Designing a minibinder against the edge strand and neighbouring helix of a luciferase-like domain

The target is a luciferase-like domain-containing protein from Pseudomonadota. The surface that the binder covers combines the protein's first β-strand, the loop that follows it, and one face of a nearby helix. The strand offers backbone groups for pairing and nonpolar side chains for packing, while the helix adds a mostly greasy patch bordered by charge. The structures and outcomes described here are all computed: each expresses a model's view of the interface, and none is a laboratory measurement.

The target sequence is: MKVGLFVTNQQYLSTDMVSALDDQIAMVHPIRDKGWDSLFSGQHYLNEGNNQQLQIVPLLARLIPEAGEMTVGMGILLLNLHNPVYTAETVATLDVLARGNFIFGVGLGYRDVEFDAFGVPKGQRAKRFVEYLDLVKRLWTEESVTHHSETCHLDNVHMNLRPVQRPFRRSGSRPTTTALSNGQPT

The starting binder, a minibinder of 66 residues, is: MSRRIIISVTPDDGEPKKFVVDLETGEVYPYKDDDGNEYPVNEIPPEVKDVIDELVKIDPKALLNQ

Folding the sequences together gives this model.
């Protein structure tokens, strides 16, 4: 039996966010000490209403040293909102921090405000998702990447930093997320 | 909202099962996905329930000695 924690990092606007971080850390310790398998957190931008949230990359970087042997991962990164070079370098760095035990969980966004703010046409989200997922994998594995599209221009680039995991597994312990995030996270 | 977590339990021979815990009350709720589908709360393994009871006892203000 495998047991994972998905920590929703959404807080009321009245919350002291330093205290919220301390609470996040405190929640990790019991699950680590009981030998739970995984820890995940999610991503949103421009939260609406009585809702604020720490960004996923710095939060997970802070939680990795607290997690012991647990797999730490994204559930999910909004892949199609970010440049694939940024994603490839950032996730490779997180995998180094996790000593090869990081999960790259990705999905499509659904919130109009995020697509508008990032200048990403919502009608292109699936096309960009497929393109960017392919580019991230190529940047991690290929000696040289050349790719020219409406959204990304790479000419004979080589990414020096590589993930510790070779090949990189999106769901390293269990298939708990999908690449397309069809509303069926596990 | 800030005190809710999602727990995933994957049996060795079965599909992952998810549920929501309110850390303020210890109450367990069905998981709802982004499409509005609800997943019934399944029987919680005793070892998972013990950890939930421990997590519910965490008081952020007590950790900060406020």

In the starting model, the binder's first strand runs alongside the target's first strand. Binder residues Ile6, Ser8 and Thr10 form backbone hydrogen bonds with target Phe6, Gly4 and Lys2. Between them, binder Ile5 packs against target Leu5, Ile7 against target Trp36, and Val9 against target Met1 and Val3. The binder's first helix lies across the other part of the site, where Val48 and Val51 meet target Trp36 and Leu55 rests on target Met27 and Pro30. Near the binder's N-terminus, Arg3 forms a salt bridge with target Asp23. Each trial below applies one or more substitutions to the template, which is the best design reached up to that point.

Trial 1 makes the substitution p.Asp35Ser in a binder loop, and the predicted effect is neutral. In the template, Asp35 only grazes target Asn182; the serine has an equally slight contact with target Thr176, and the binder settles in a somewhat different pose. A residue that contributes so little on either side of the change probably has little to lose. The template stays as it is.

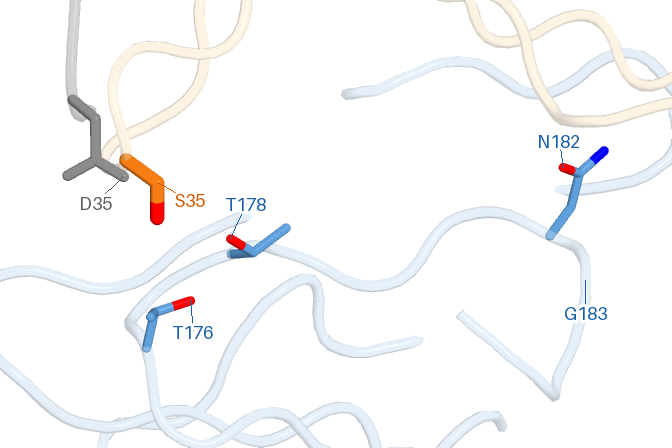
Close-up of p.Asp35Ser, with the old side chain in gray, the new one in orange, and target residues Thr176, Thr178, Asn182 and Gly183 in blue. Dashes in these pictures mark polar contacts in a single prediction; the discussion ignores those that don't recur across predictions.

Trial 2 combines p.Leu23Phe, in a loop, with p.Glu47Asp, at the start of the first helix. The pair is predicted to diminish binding. In the template, Leu23 packs against target Met27 and Glu47 against target Met1, but the model finds no reliable placement for either replacement. Phenylalanine is bulkier than leucine and aspartate is shorter than glutamate, so either contact may fit less well; the trial cannot say which matters. The template is retained.

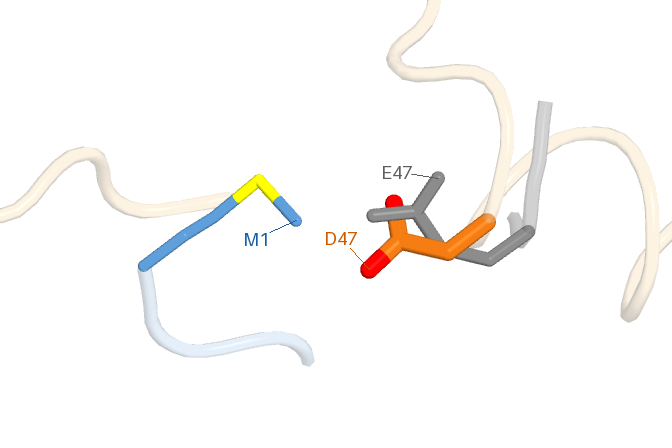
Close-up of p.Glu47Asp beside target Met1.

Trial 3 tests p.Val9Gly in the first strand, and the predicted effect is negative. Val9 covers target Met1 and Val3 in the template, whereas the glycine variant has no dependable modelled pose. Glycine has no side chain with which to cover these nonpolar neighbours, which is a likely reason for the loss. The substitution is not carried forward.

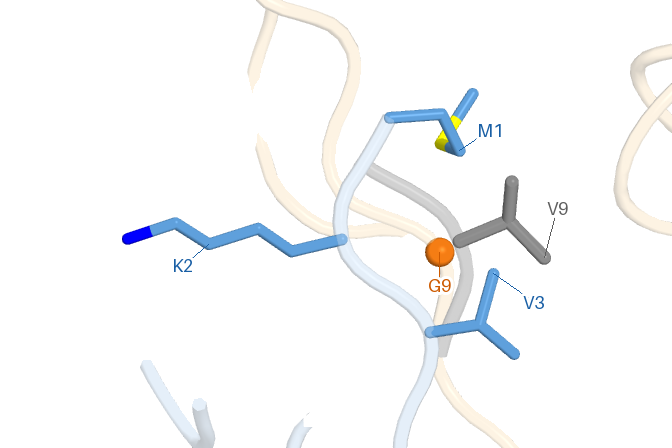
Close-up of p.Val9Gly, with target residues Met1, Lys2 and Val3.

Trial 4 joins p.Ser2Leu, near the N-terminus, to p.Ile7Gln, in the first strand. Together they are predicted to diminish binding. Ser2 has only marginal contact with target Gln10 and Tyr12, while Ile7 packs firmly on target Trp36; neither new residue is placed with confidence. A polar glutamine probably suits the broad aromatic face of Trp36 less well than isoleucine, although the change at position 2 may also contribute. The template is unchanged.

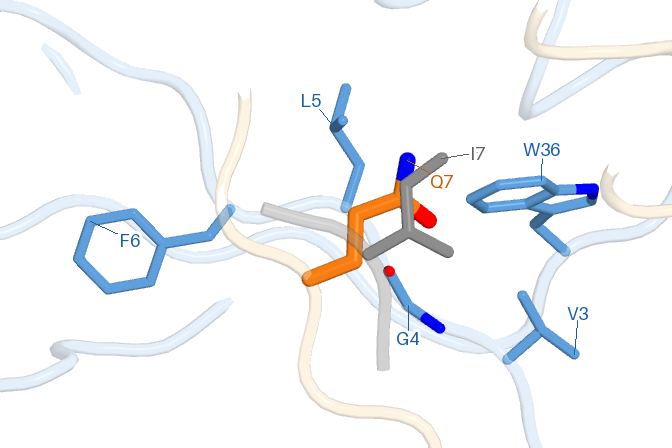
Close-up of p.Ile7Gln, with target residues Val3, Gly4, Leu5, Phe6 and Trp36.

Trial 5 makes the substitution p.Leu55Lys in the first helix, with no appreciable predicted effect. The contacts nevertheless change considerably. Leu55 gives up its packing on target Met27 and Pro30, and in a shifted pose Lys55 packs on target Val3, its side chain hydrogen-bonds to the backbone of target Gly35, and its own backbone bonds to target Trp36. Elsewhere, Leu23 loses its contact with target Met27, while Val51 gains one with target Met1. The new contacts plausibly offset the old ones. The template does not change.

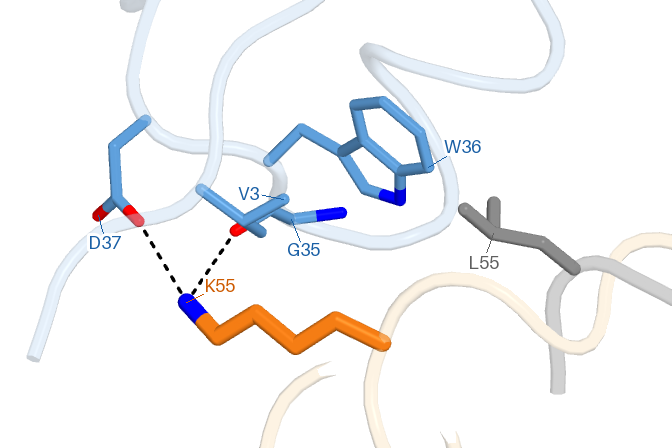
Close-up of p.Leu55Lys, with the old binder laid onto the new pose and target residues Val3, Gly35, Trp36 and Asp37.

Trial 6 pairs p.Arg3Gln with p.Pro11Lys, and the predicted effect is negative. Arg3 holds a salt bridge with target Asp23 in the template, while Pro11 has no lasting contact with the target. The model does not place either replacement reliably. Glutamine is uncharged and cannot restore the salt bridge, which may explain part of the result, but the lysine at position 11 is not excluded as a cause. The template remains in place.

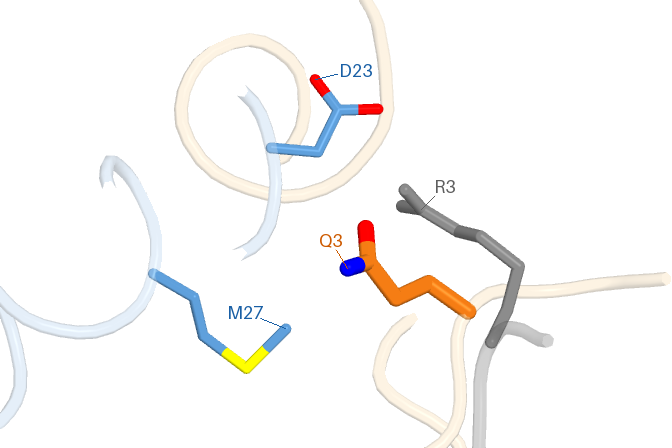
Close-up of p.Arg3Gln, with target residues Asp23 and Met27.

Trial 7 introduces p.Lys17Gln in the binder's second strand, and it is predicted to boost binding. Neither the lysine nor the glutamine has a steady contact with the target. The pose shifts, however, and binder Met1 now packs on target Ser19, Ala20 and Asp23. The substitution was made alone, so the gain belongs to it, but the contacts do not show how a residue away from the interface brings it about. The Gln17 design becomes the template.

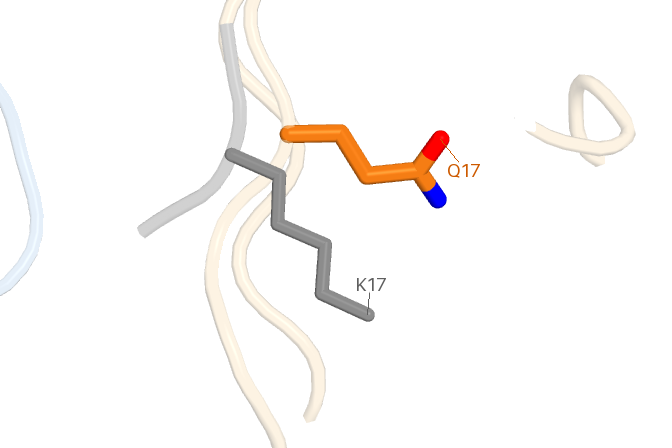
Close-up of p.Lys17Gln, where no target residue is close enough to be drawn.

Trial 8 combines p.Asp34Asn, in a loop, with p.Glu54Trp, in the first helix. The predicted effect is negative. Both original residues are peripheral: Asp34 brushes target Tyr110 and Thr186, and Glu54 just reaches target Pro30. Neither replacement has a trustworthy position in the model. The large tryptophan may be hard to accommodate where glutamate fits lightly, though the trial does not separate the two changes. The Gln17 template is kept.

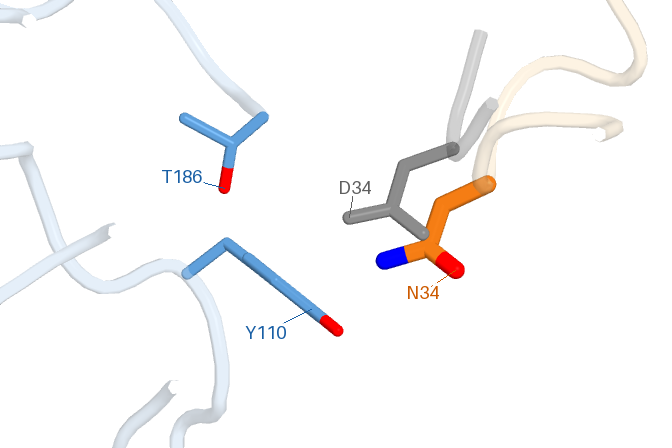
Close-up of p.Asp34Asn, with the variant laid onto the earlier design's pose and target residues Tyr110 and Thr186.

Trial 9 applies p.Ser2Thr and p.Ile7Gln together, and the predicted effect is strongly negative. In this template, Ser2 packs on target Gln11 and its backbone hydrogen-bonds to the same residue, while Ile7 still packs on target Trp36. The model supports no definite pose for either substitute. As threonine is a modest change from serine, the loss of a nonpolar side chain against Trp36 is the likelier cause, but this remains an inference. The template is not replaced.

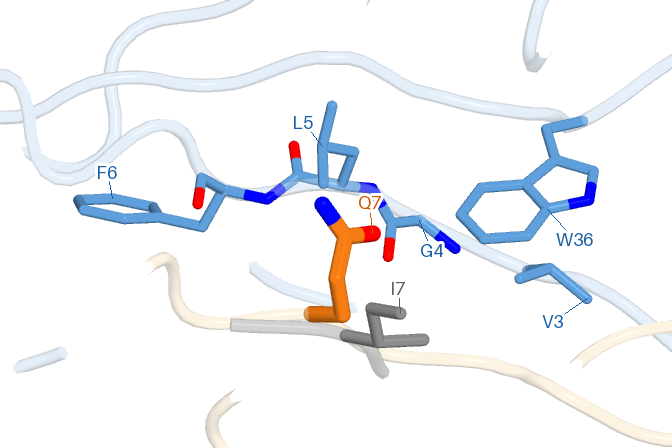
Close-up of p.Ile7Gln, with the variant laid onto the earlier design's pose and target residues Val3, Gly4, Leu5, Phe6 and Trp36.

Trial 10 returns to the first helix with p.Leu55Val, which is predicted to diminish binding greatly. Leu55 packs on target Met27 and Pro30 in the template; the valine variant yields no interface that the model trusts. Valine is still nonpolar but shorter, so it may not fill the space that leucine occupies. The longer lysine of trial 5 found other contacts, though in a different template. Leu55 is kept.

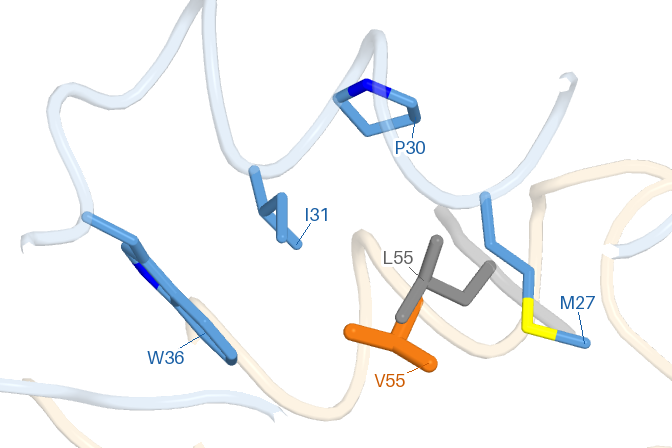
Close-up of p.Leu55Val, with the variant laid onto the earlier design's pose and target residues Met27, Pro30, Ile31 and Trp36.

Trial 11 makes the single substitution p.Arg3Leu, and the predicted effect is strongly negative. Arg3 both packs on target Asp23 and forms a salt bridge with it, and the leucine has no well-supported pose. A nonpolar side chain cannot pair with the aspartate's negative charge, which is a reasonable explanation. Here no second substitution shares the blame. Arg3 remains in the template.

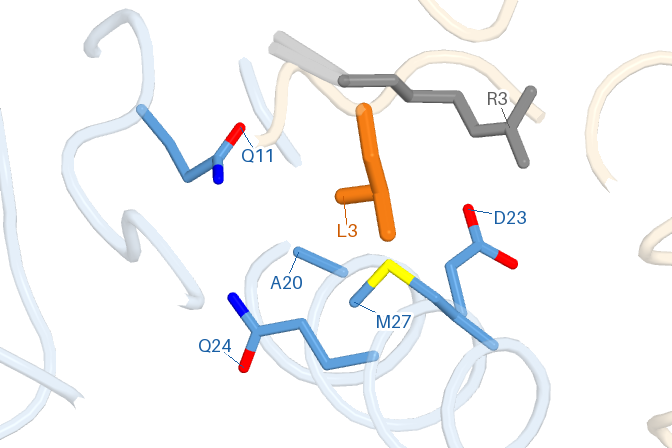
Close-up of p.Arg3Leu, with target residues Gln11, Ala20, Asp23, Gln24 and Met27.

Trial 12 combines p.Arg3Asn with p.Arg4Lys, and together they are predicted to diminish binding. Lys4 keeps the backbone hydrogen bond that Arg4 makes to target Thr8. Asn3, by contrast, has only faint contact with target Gln10 and Tyr12 in place of the salt bridge with Asp23. The pose shifts: Ile58 gains packing on Asp23, while Pro60 loses it. Loss of the charge pair at position 3 probably weighs more than the conservative change at position 4, but the two are not tested apart. The template stands.

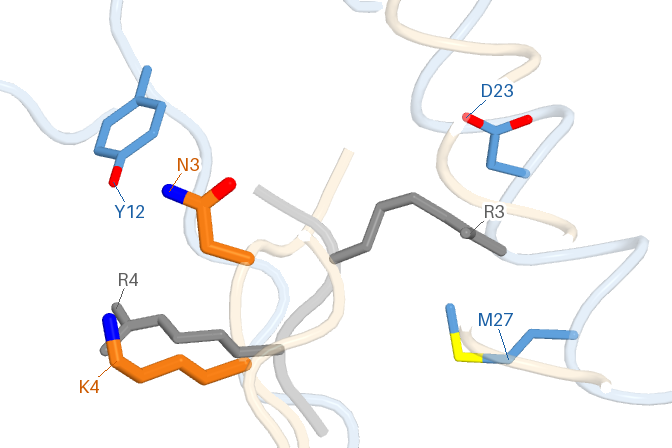
Close-up of p.Arg3Asn and p.Arg4Lys, with target residues Tyr12, Asp23 and Met27.

Trial 13 changes two N-terminal residues, p.Met1Asp and p.Arg3Gly, and the predicted effect is strongly negative. In the template, binder Met1 packs on target Thr15, Ser19, Ala20 and Asp23, and Arg3 pairs with Asp23. The model commits to no position for either new residue. The pair removes a positive charge and adds a negative one near an acidic target residue, which is likely to be unfavourable. The template is again retained.

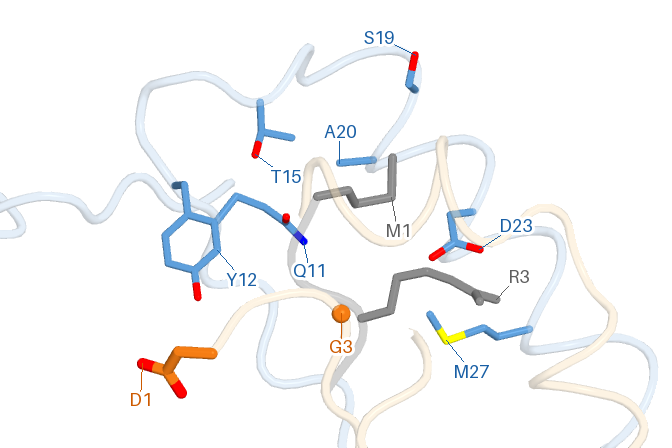
Close-up of p.Met1Asp and p.Arg3Gly, with the variant laid onto the earlier design's pose and target residues Gln11, Tyr12, Thr15, Ser19, Ala20, Asp23 and Met27.

Trial 14 joins p.Ser2Pro to p.Tyr31Glu, a loop substitution, and the pair is predicted to boost binding. Pro2 packs on target Gln10, Gln11 and Tyr12, whereas Ser2 packs only on Gln11 and also bonds to it through its backbone. Tyr31 barely meets target Thr186, and Glu31 has no steady contact. In the shifted pose, the backbones of Met1 and Arg3 bond to target Gln10 and Arg3 packs on Tyr12, while Met1 gives up Thr15, Ser19 and Ala20. Proline's nonpolar surface may suit Tyr12, but the credit belongs to the pair. This design becomes the template.

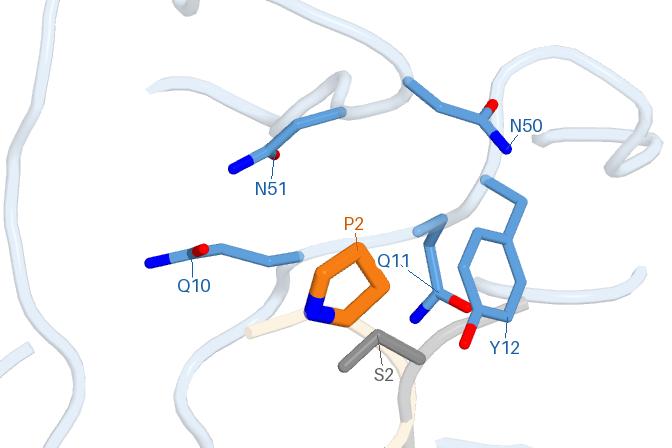
Close-up of p.Ser2Pro, with the old binder laid onto the new pose and target residues Gln10, Gln11, Tyr12, Asn50 and Asn51.

Trial 15 makes p.Met1Asp alone in the new template, and the predicted effect is negative. Asp1 preserves the backbone hydrogen bond to target Gln10, but the backbone bond between Arg3 and Gln10 disappears. The loss of that neighbouring bond may account for the result, since the contact at position 1 itself is unchanged. Met1 is kept.

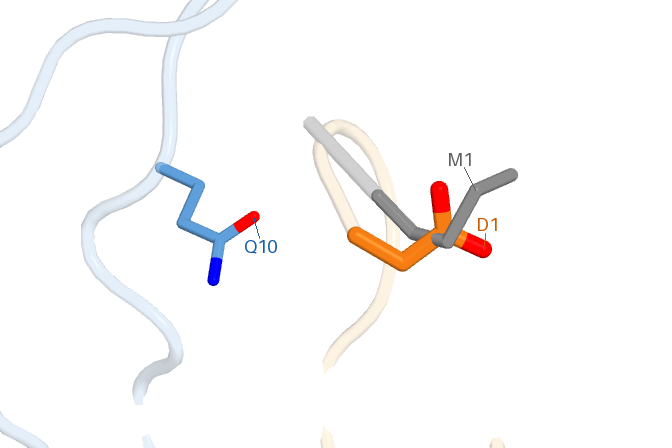
Close-up of p.Met1Asp beside target Gln10.

Trial 16 pairs p.Val9Ile, in the first strand, with p.Asp59Asn, in the loop before the second helix. Their combined predicted effect is positive. Ile9 packs on target Met1 as Val9 does, and Asn59 touches target Asp23 as lightly as Asp59; elsewhere, Val51 gains packing on target Pro30. The larger isoleucine may cover Met1 more fully, and asparagine removes a negative charge near Asp23, but the trial does not divide the credit. Both substitutions are carried forward.

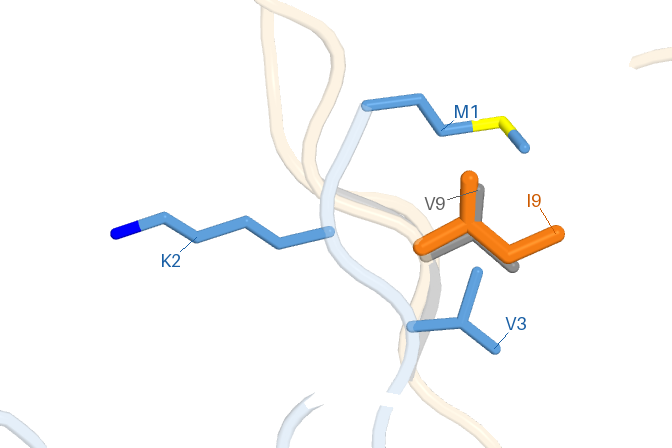
Close-up of p.Val9Ile, with target residues Met1, Lys2 and Val3.

The design from trial 16 is the overall best. It carries p.Ser2Pro, p.Val9Ile, p.Lys17Gln, p.Tyr31Glu and p.Asp59Asn, and relative to the starting binder the predicted effect is strongly positive, with a confidently modelled interface.

The final binder sequence is: MPRRIIISITPDDGEPQKFVVDLETGEVYPEKDDDGNEYPVNEIPPEVKDVIDELVKINPKALLNQ

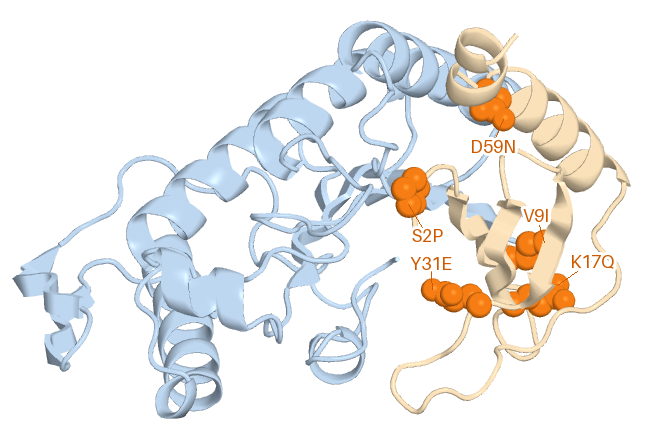
The whole final complex, with the target in pale blue, the binder in pale orange, and the side chains that differ from the start shown as orange spheres.

Taken together, the predictions favor a binder that pairs its first strand with the target's edge strand and keeps nonpolar side chains on the surfaces beside it. The backbone bonds of binder Ile6, Ser8 and Thr10 to target Phe6, Gly4 and Lys2 persist from the starting model to the final one. At position 7, isoleucine suits target Trp36; glutamine appears only in unfavourable pairs, so the case against it is strong but not isolated. At position 9, a branched nonpolar residue is favored over glycine, while the advantage of isoleucine over valine is tied to the change at position 59.

On the helix, Leu55 fits the patch formed by target Met27, Pro30 and, in the final model, Ile31. Valine is best avoided there, whereas lysine is tolerated in the starting template by adopting another pose. Val48 and Val51 complete the nonpolar contact with Trp36, although neither is varied.

At the N-terminus, the predictions favor methionine over aspartate at position 1 and arginine at position 3. Leucine alone is strongly unfavourable at position 3, and glutamine, asparagine and glycine fare poorly in combination with other changes. Arginine's salt bridge with target Asp23 is a feature of the earlier templates; in the final model, Arg3 instead packs on Tyr12 and bonds through its backbone to Gln10. Proline at position 2 fits this arrangement, with its benefit still linked to p.Tyr31Glu. Finally, p.Lys17Gln shows that a residue without steady target contact can matter to the prediction, for reasons the contacts leave open.